User: The target is a formylmethanofuran dehydrogenase subunit E domain-containing protein from Thermoprotei, possibly just one domain of it, and the binder is a 93-residue helical minibinder.

Target sequence: MEEWSLRRLSLDEAAVFHGHLGPFLALGYRAGEIVVEILKPSSFNELKAVVRCPLKTPYSCFIDGVQCSTCCTVGKRTLEIVEGDGITLEVEGPRGGRLRLKVREEAFSKIRSTNKLEEAARWVLDAPLEALFEIL

Starting binder: SERERARERAKELAEEFLEITKELRERFEENIGKFSPEDQLWLRHLDRAMLESIAKMRAAIAENDPKRVRKYSELIRYMAAQFLLMVEEAEAQ

Structure prediction before any mutation:
């Protein structure tokens, strides 16, 4: 059976693009996966994303994760970046779809309490969706 | 076995999701005139996406893949919650 798919970077490819696998890259990647799975765009031109986050590492690494999993990019003007204190992803898609995800404070706390970046990223990749995001 | 019991619970959950989608669809149709054309398109999409996700959840159960079972059950819950919120808002008008 043929499944719909938007061609996009795998997580491993995203880590190569970004330079390493960090927890905020993983957060952004998972947020974008949720969005694509629900909105089911037929092409990368159907999505428009806004990321709100602090504009410094490690938080801004979230942006790279979103770009890799959604194909919404700054260069194509399908991803806009807005400075903010928390981290949110808002995506508009086909059929009037709008999704909004906010990274939970508990996820920030868990990441901060985990000293090794790869270990924190692994936790993010394995965590339940409700442990990571408040879905609005 | 514990694995068999977990698979039976997952099968029951998939059936409950189907019943929920049918109920939500019926309530949407009862209130269809209260939705903009754009909202109608979105809700019909959510209905299809939930049905597809339920089918994928059932496939994951058959393949004994608990990570995919969790993935699709979480997506279905989110979509159902969004659908329900919009239907309840329309019903309150």
């Amino acid at each position: 059976m043929e499944e719909w798919s938007l061609r996009r970077l795998s997580l491993d490819e995203a880590a190569v693009f970004h330079g390493h696998l960090g927890p905020f890259l993983a957060l952004g990647y998972r947020a974008g996966e949720i969005v694509v799975e629900i909105l089911k765009p037929s092409s990368f031109n159907e999505l428009k994303a806004v990321v709100r986050c602090p504009l410094k590492t490690p938080y801004s690494c979230f942006i790279d994760g979103v770009q890799c999993s959604t194909c919404c990019t700054v260069g194509k003007r399908t991803l806009e970046i807005v400075e903010g204190d928390g981290i949110t992803l808002e995506v508009e898609g086909p059929r009037g779809g709008r999704l909004r995800l906010k990274v939970r404070e508990e996820a920030f706390s868990k990441i901060r309490s985990t000293n090794k970046l790869e270990e924190a990223a692994r936790w993010v990749l394995d965590a339940p969706l409700e442990a990571l995001f408040e879905i609005l | 076995s514990e694995r068999e019991r977990a698979r039976e619970r997952a099968k029951e959950l998939a059936e409950e999701f189907l019943e929920i989608t049918k109920e939500l669809r019926e309530r949407f149709e009862e209130n269809i005139g209260k939705f903009s054309p754009e909202d109608q398109l979105w809700l019909r999409h959510l209905d299809r996406a939930m049905l597809e996700s339920i089918a994928k959840m059932r496939a994951a159960i058959a393949e004994n893949d608990p990570k995919r079972v969790r993935k699709y059950s979480e997506l279905i819950r989110y979509m159902a919650a969004q659908f329900l919120l919009m239907v309840e808002e329309a019903e309150a008008q």

What does the site look like?

Model: The target offers a hydrophobic patch of Ile34, Ile38, Leu39, Leu99, Leu129 and Ile135, bordered by charged residues such as Glu37, Lys40 and Arg95. The binder meets it with its second and third helices. All structures and outcomes here are predicted, not measured.

User: The first trial swaps the binder's Trp42 to Ser and Tyr78 to Met. How does it compare with the start?

Model: It ranks lower. Trp42 lies across the target's Leu39, Gly96, Gly97 and Leu99, whereas little Ser only grazes that area. Met78 trades the target's Ile38 for Ile34 and Leu129, and binder His45 loses target Arg95. Removing the broad ring is a plausible cause, though the swaps come together. The start remains the working design.

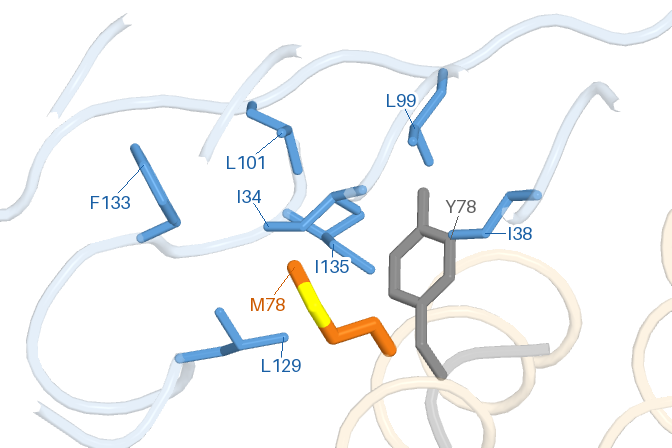
Tyr78 to Met near target Ile34, Ile38, Leu129 and Ile135, with the old side chain gray, the new one orange and target residues blue. Throughout, dashed lines are the polar contacts of just the one model drawn; the text counts only contacts that most of the models share.

User: What about Arg48 to Phe with Gln82 to Asn?

Model: It ranks about level, and neither swap is kept. Phe48 removes a positive charge near the target's Arg95 but finds no lasting contact. Gln82 only brushes the target's Leu136, and the shorter Asn holds nothing.

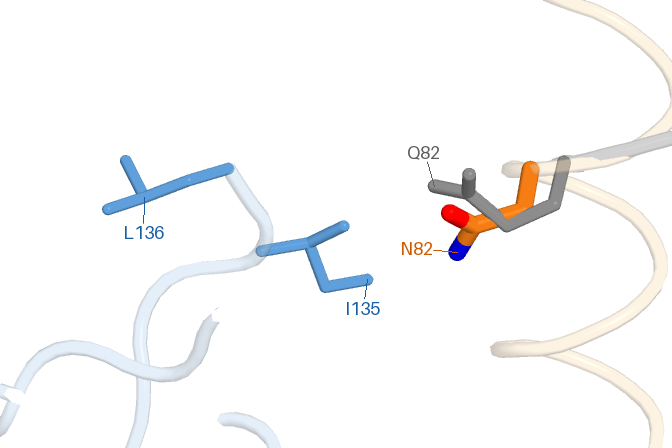
Gln82 to Asn beside target Ile135 and Leu136.

User: And Trp42 to Phe, Glu52 to Phe and Met79 to Lys?

Model: That is far less likely to bind, by the model, with no reliable placement on the target. The swaps shrink the ring at 42, remove Glu52's salt bridge to target Lys40, and put a charge where Met79 meets target Ile38. Any of these could matter.

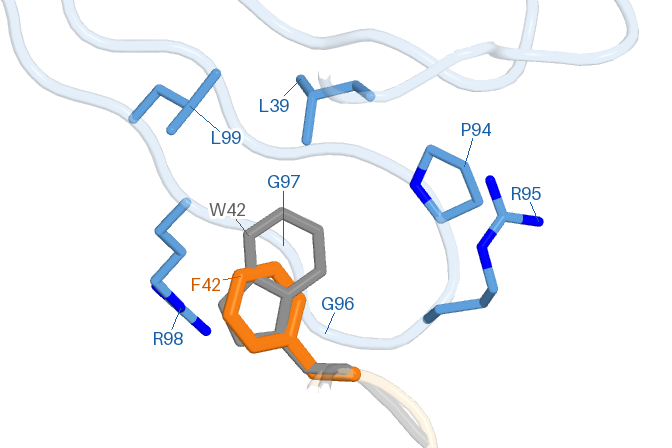
Trp42 to Phe near target Leu39 and Arg95 to Leu99, with the variant overlaid on the earlier design's pose.

User: Suppose we swap Glu52 to Gln, Lys71 to Ala and Met79 to Trp.

Model: The result is a much poorer predicted binder, again without a trustworthy pose. Neutral residues cannot make the salt bridges from Glu52 to target Lys40 and from Lys71 to target Glu37. Trp may also be too bulky where flexible Met rests against target Ile38.

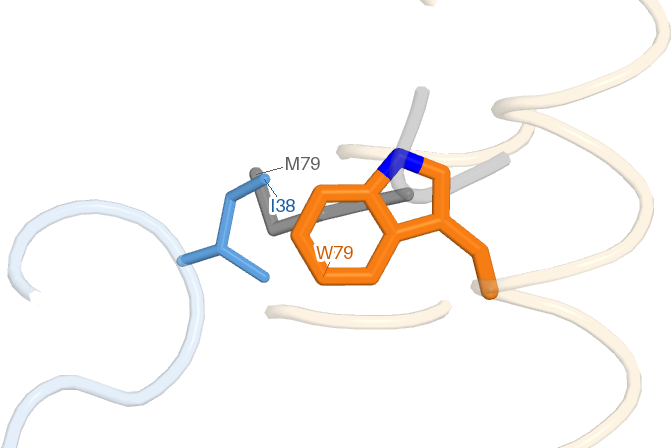
Met79 to Trp beside target Ile38.

User: How do Leu41 to Trp, Leu46 to Val and Tyr78 to Ala fare?

Model: The design ranks lower. Trp41 still leans on the target's Arg95, and Val46 gives up only a faint touch on Ile38. Ala78, however, hardly reaches the target's Ile135 and leaves Ile38, probably uncovering hydrophobic surface. Binder His45 also loses target Arg95.

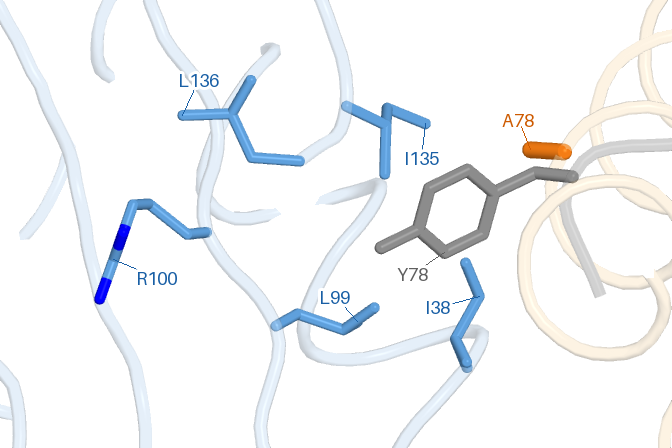
Tyr78 to Ala near target Ile38, Leu99 and Ile135.

User: What happens with Leu75 to Val and Tyr78 to Leu?

Model: This is expected to be a stronger binder, and it becomes the working design. Val75 keeps the target's Glu37 and Ile38, while Leu78 shifts from Ile38 and Ile135 to Ile34. Binder Asp39 gains a salt bridge to target Arg98, and Lys71 loses its bridge to Glu37. Branched Leu may fit the patch more snugly than Tyr, but neither swap is tested alone.

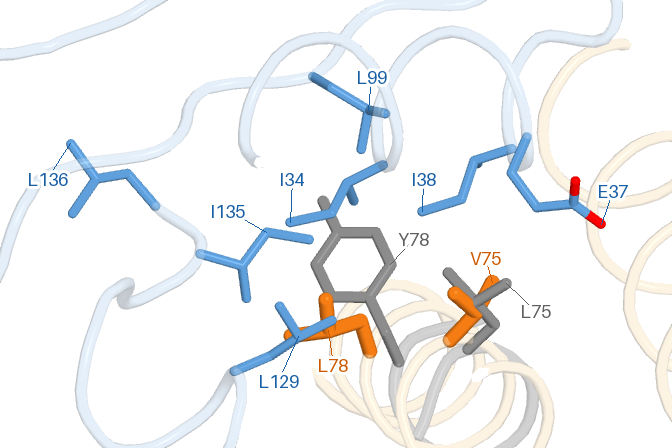
Tyr78 to Leu and Leu75 to Val near target Ile34, Glu37, Ile38 and Ile135.

User: From there, what do Trp42 to Glu, His45 to Lys and Lys71 to Arg do?

Model: They make it far less likely to bind, by the model, and its position becomes uncertain. Glu puts a charge where Trp covers hydrophobic surface. His45 hydrogen-bonds to the target's Arg95 and the backbone of Ile38, whereas Lys would bring a positive charge between Lys40 and Arg95. Lys71 has only a marginal contact to lose.

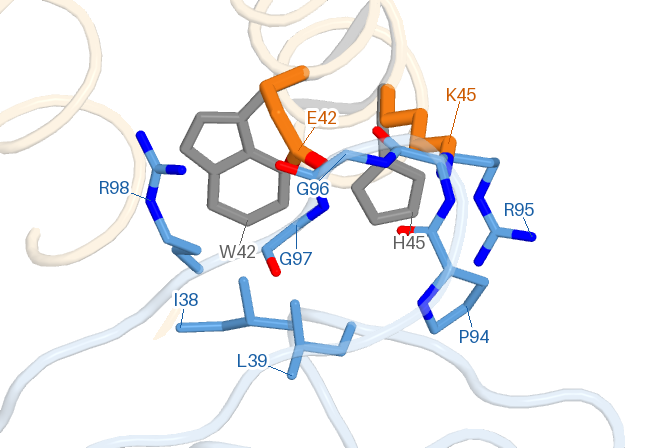
Trp42 to Glu and His45 to Lys near target Ile38, Leu39 and Arg95, superimposed on the earlier design's pose.

User: What about Leu41 to Asp and Met79 to Phe?

Model: It ranks far lower. Asp41 might seem a natural partner for the target's Arg95, yet it loses the contact Leu makes there. Phe79 meets target Glu37 as well as Ile38, but binder Trp42 slips off Leu99 and His45 loses its hydrogen bond to Arg95. The rigid ring may be disturbing the neighboring helix.

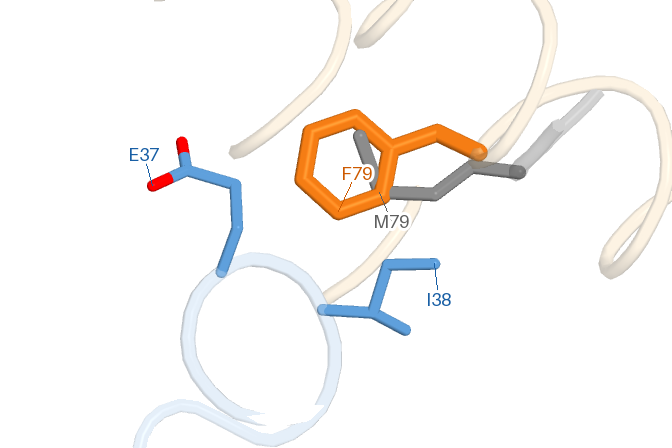
Met79 to Phe beside target Glu37 and Ile38.

User: And Trp42 to Glu and His45 to Lys, now with Ser53 to Ala?

Model: It is a much poorer predicted binder, with no dependable pose. Ser53 only skims the target's Glu37. Getting the same result with a different accompanying swap points to the pair at 42 and 45, without separating them.

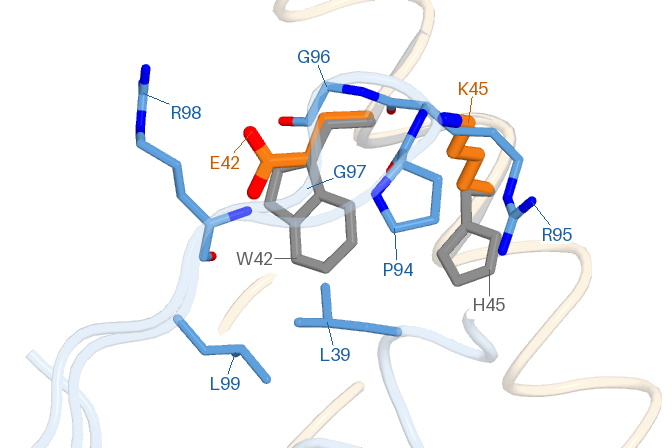
Trp42 to Glu and His45 to Lys near target Leu39, Arg95 and Leu99, placed on the earlier design's pose.

User: How about Ala49 to Asn, Glu74 to Gln and Gln82 to Lys?

Model: This is more likely to bind, by the model, and all three enter the working design. Where Ala49 makes no lasting contact, Asn hydrogen-bonds to the backbone of target Glu37 and Ile38 and rests against Lys40. Gln74 gives up a salt bridge to target Arg30 but stays on Pro128 and Leu129. Lys82 keeps target Ile135, adds Leu99 and hydrogen-bonds to the backbone of Leu136. Binder Leu85 also settles against Leu136. The new backbone bonds are a plausible source of the gain, though the credit is shared.

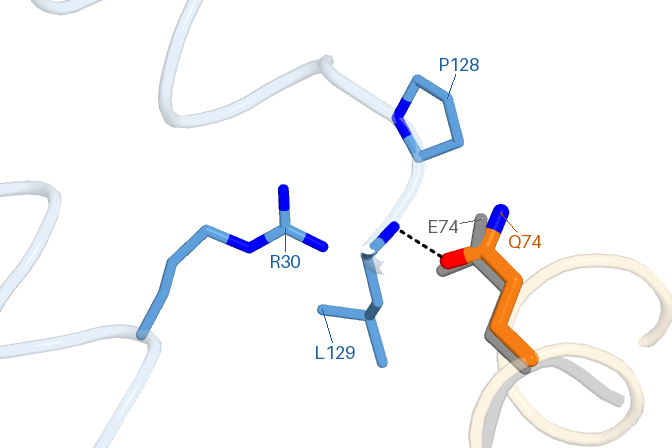
Glu74 to Gln near target Arg30, Pro128 and Leu129.

User: What comes of Glu29 to Arg and Val75 to Leu?

Model: It ranks higher, so both are carried forward. Position 29, on the binder's first helix, has no lasting target contact either way. The restored Leu75 meets target Glu37 just as Val does, and binder Lys71 regains its salt bridge to Glu37. That bridge may help, but the contacts don't show which swap is responsible.

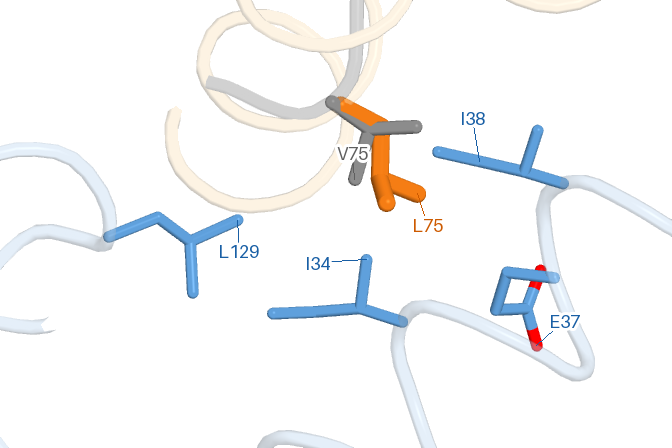
Val75 to Leu near target Ile34, Glu37 and Ile38.

User: What if we swap Gln74 to Ile and Leu75 to Tyr?

Model: Expect a much weaker predicted binder. Ile74 keeps the target's Leu129 but loses Pro128. Tyr75 reaches target Ile34, while binder Leu78 loses that residue, suggesting that the ring crowds it out. The binder's Lys71 bridge to Glu37 and Leu85 contact with Leu136 also go.

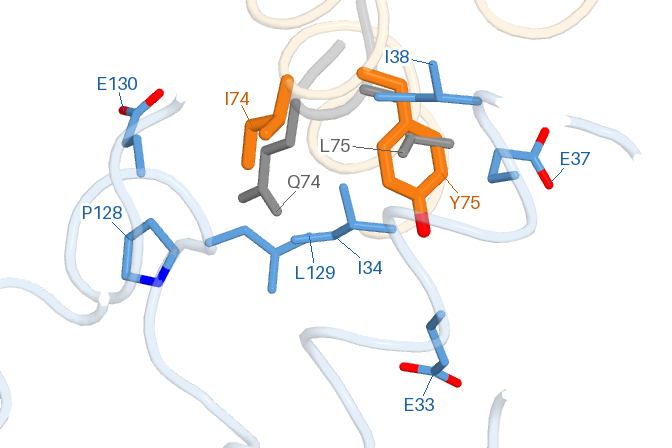
Leu75 to Tyr and Gln74 to Ile near target Ile34, Glu37, Pro128 and Leu129.

User: And Lys71 to Arg, Met79 to Phe and Leu85 to Phe?

Model: That ranks far lower. Arg71 keeps the charge but not the salt bridge to target Glu37, and Phe85 leaves the target's Ile135 and Leu136. Phe79 adds target Ile135, yet binder Leu41 and Trp42 loosen from the Arg95 loop, echoing the earlier trial with Phe79.

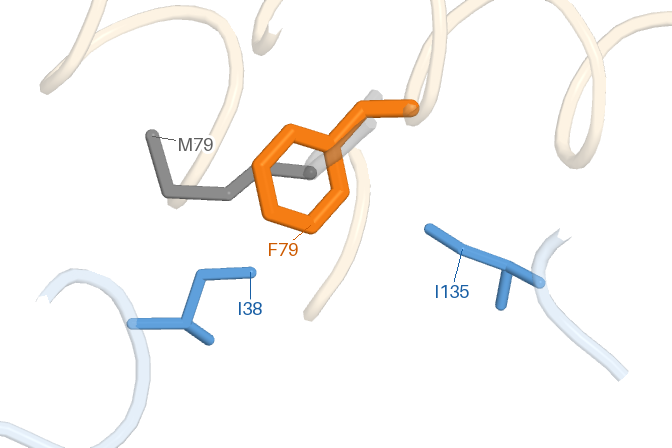
Met79 to Phe beside target Ile38 and Ile135.

User: How does Gln74 to Met with Leu85 to Tyr turn out?

Model: It is expected to be a much weaker binder. Met74 moves from the target's Pro128 toward Glu130, keeping Leu129. Tyr85, like Phe, lets go of target Ile135 and Leu136, and binder Lys82 loses its hydrogen bond to Leu136. An aromatic ring seems to fit this edge poorly.

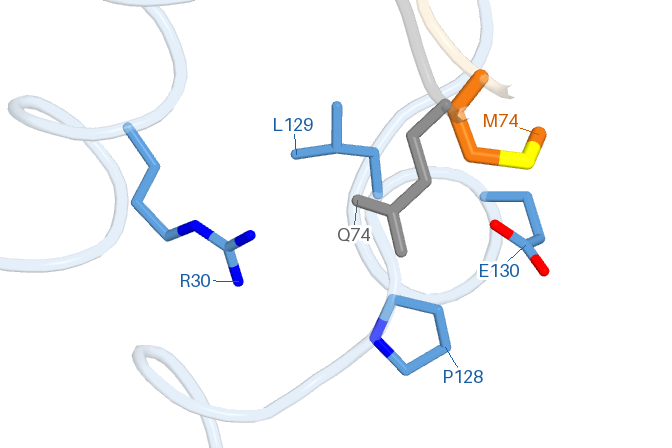
Gln74 to Met near target Pro128, Leu129 and Glu130.

User: What about Glu52 to Ala and Gln74 to His?

Model: It is a poorer predicted binder. His74 keeps the target's Pro128 and Leu129, and Ala52 drops only a glancing contact with Lys40. The contacts leave this unexplained, although losing a negative charge near Lys40 could contribute.

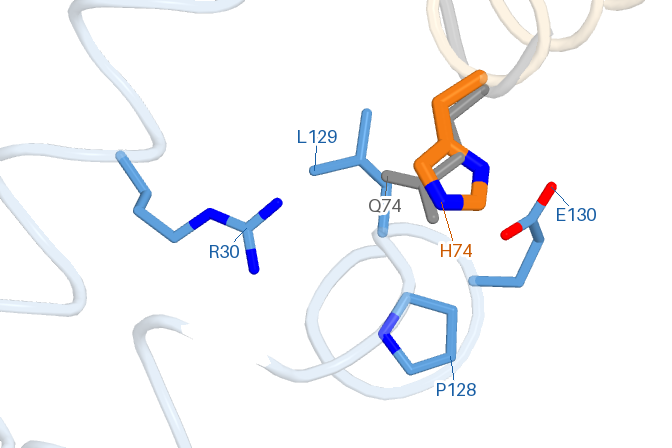
Gln74 to His near target Arg30, Pro128 and Leu129.

User: And Glu38 to Ala with Lys82 to Arg?

Model: It ranks lower and is not kept. Binder position 38 only grazes the target's Arg95 and Gly96 either way. Arg82 retains target Ile135 and the hydrogen bond to Leu136 but loses Leu99, so the slimmer Lys may fit better.

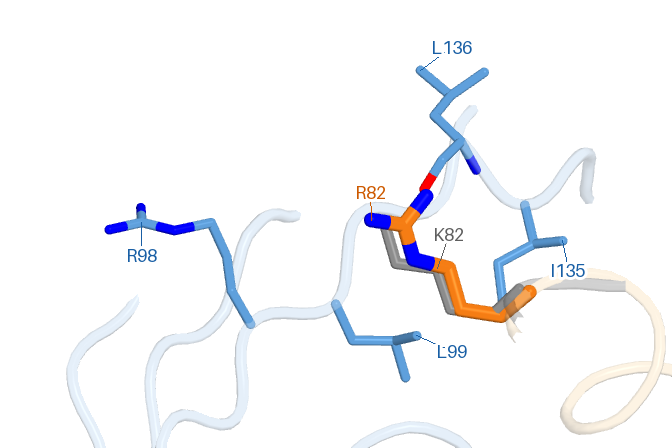
Lys82 to Arg near target Leu99, Ile135 and Leu136.

User: Which design is best overall?

Model: It is the working design, carrying Glu29 to Arg, Ala49 to Asn, Glu74 to Gln, Tyr78 to Leu and Gln82 to Lys, with position 75 back at Leu. It ranks far higher than the start, and its interface is predicted with confidence.

Final binder: SERERARERAKELAEEFLEITKELRERFRENIGKFSPEDQLWLRHLDRNMLESIAKMRAAIAENDPKRVRKYSQLIRLMAAKFLLMVEEAEAQ

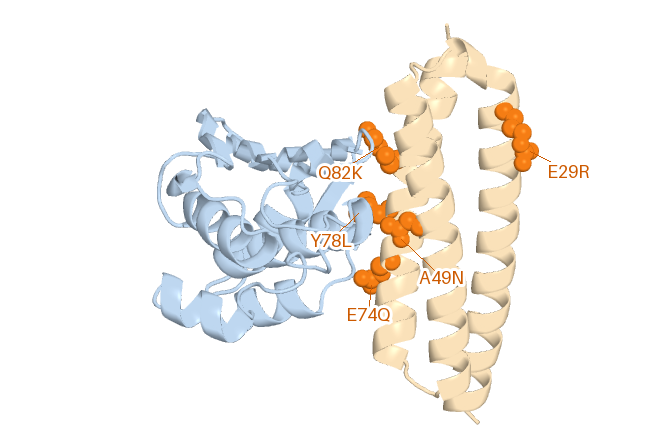
The whole final complex, with the target pale blue, the binder pale orange and side chains that differ from the start as orange spheres.

User: So what does this target want from a binder?

Model: On the binder's second helix, the predictions favor a broad Trp42 over the target's Leu39 and Gly96 to Leu99, with Leu41 against Arg95. Beside them, His45 and Asn49 supply hydrogen bonds to the target backbone around Ile38.

On the third helix, they favor medium-sized, nonaromatic side chains: Leu75 at target Glu37, Leu78 on Ile34 and Ile135, Met79 on Ile38, and Leu85 on Ile135 and Leu136. Around these, Lys71 and Arg77 pair with target Glu37 and Glu130, Gln74 rests on Pro128 and Leu129, and Lys82 reaches from Leu99 to the backbone of Leu136.

They disfavor replacing Trp42, putting charges at 41, 45 or 79, cutting 78 down to Ala, and adding aromatic rings at 75, 79 or 85. Since every trial combines swaps, these are patterns across designs, and no single residue's effect is established.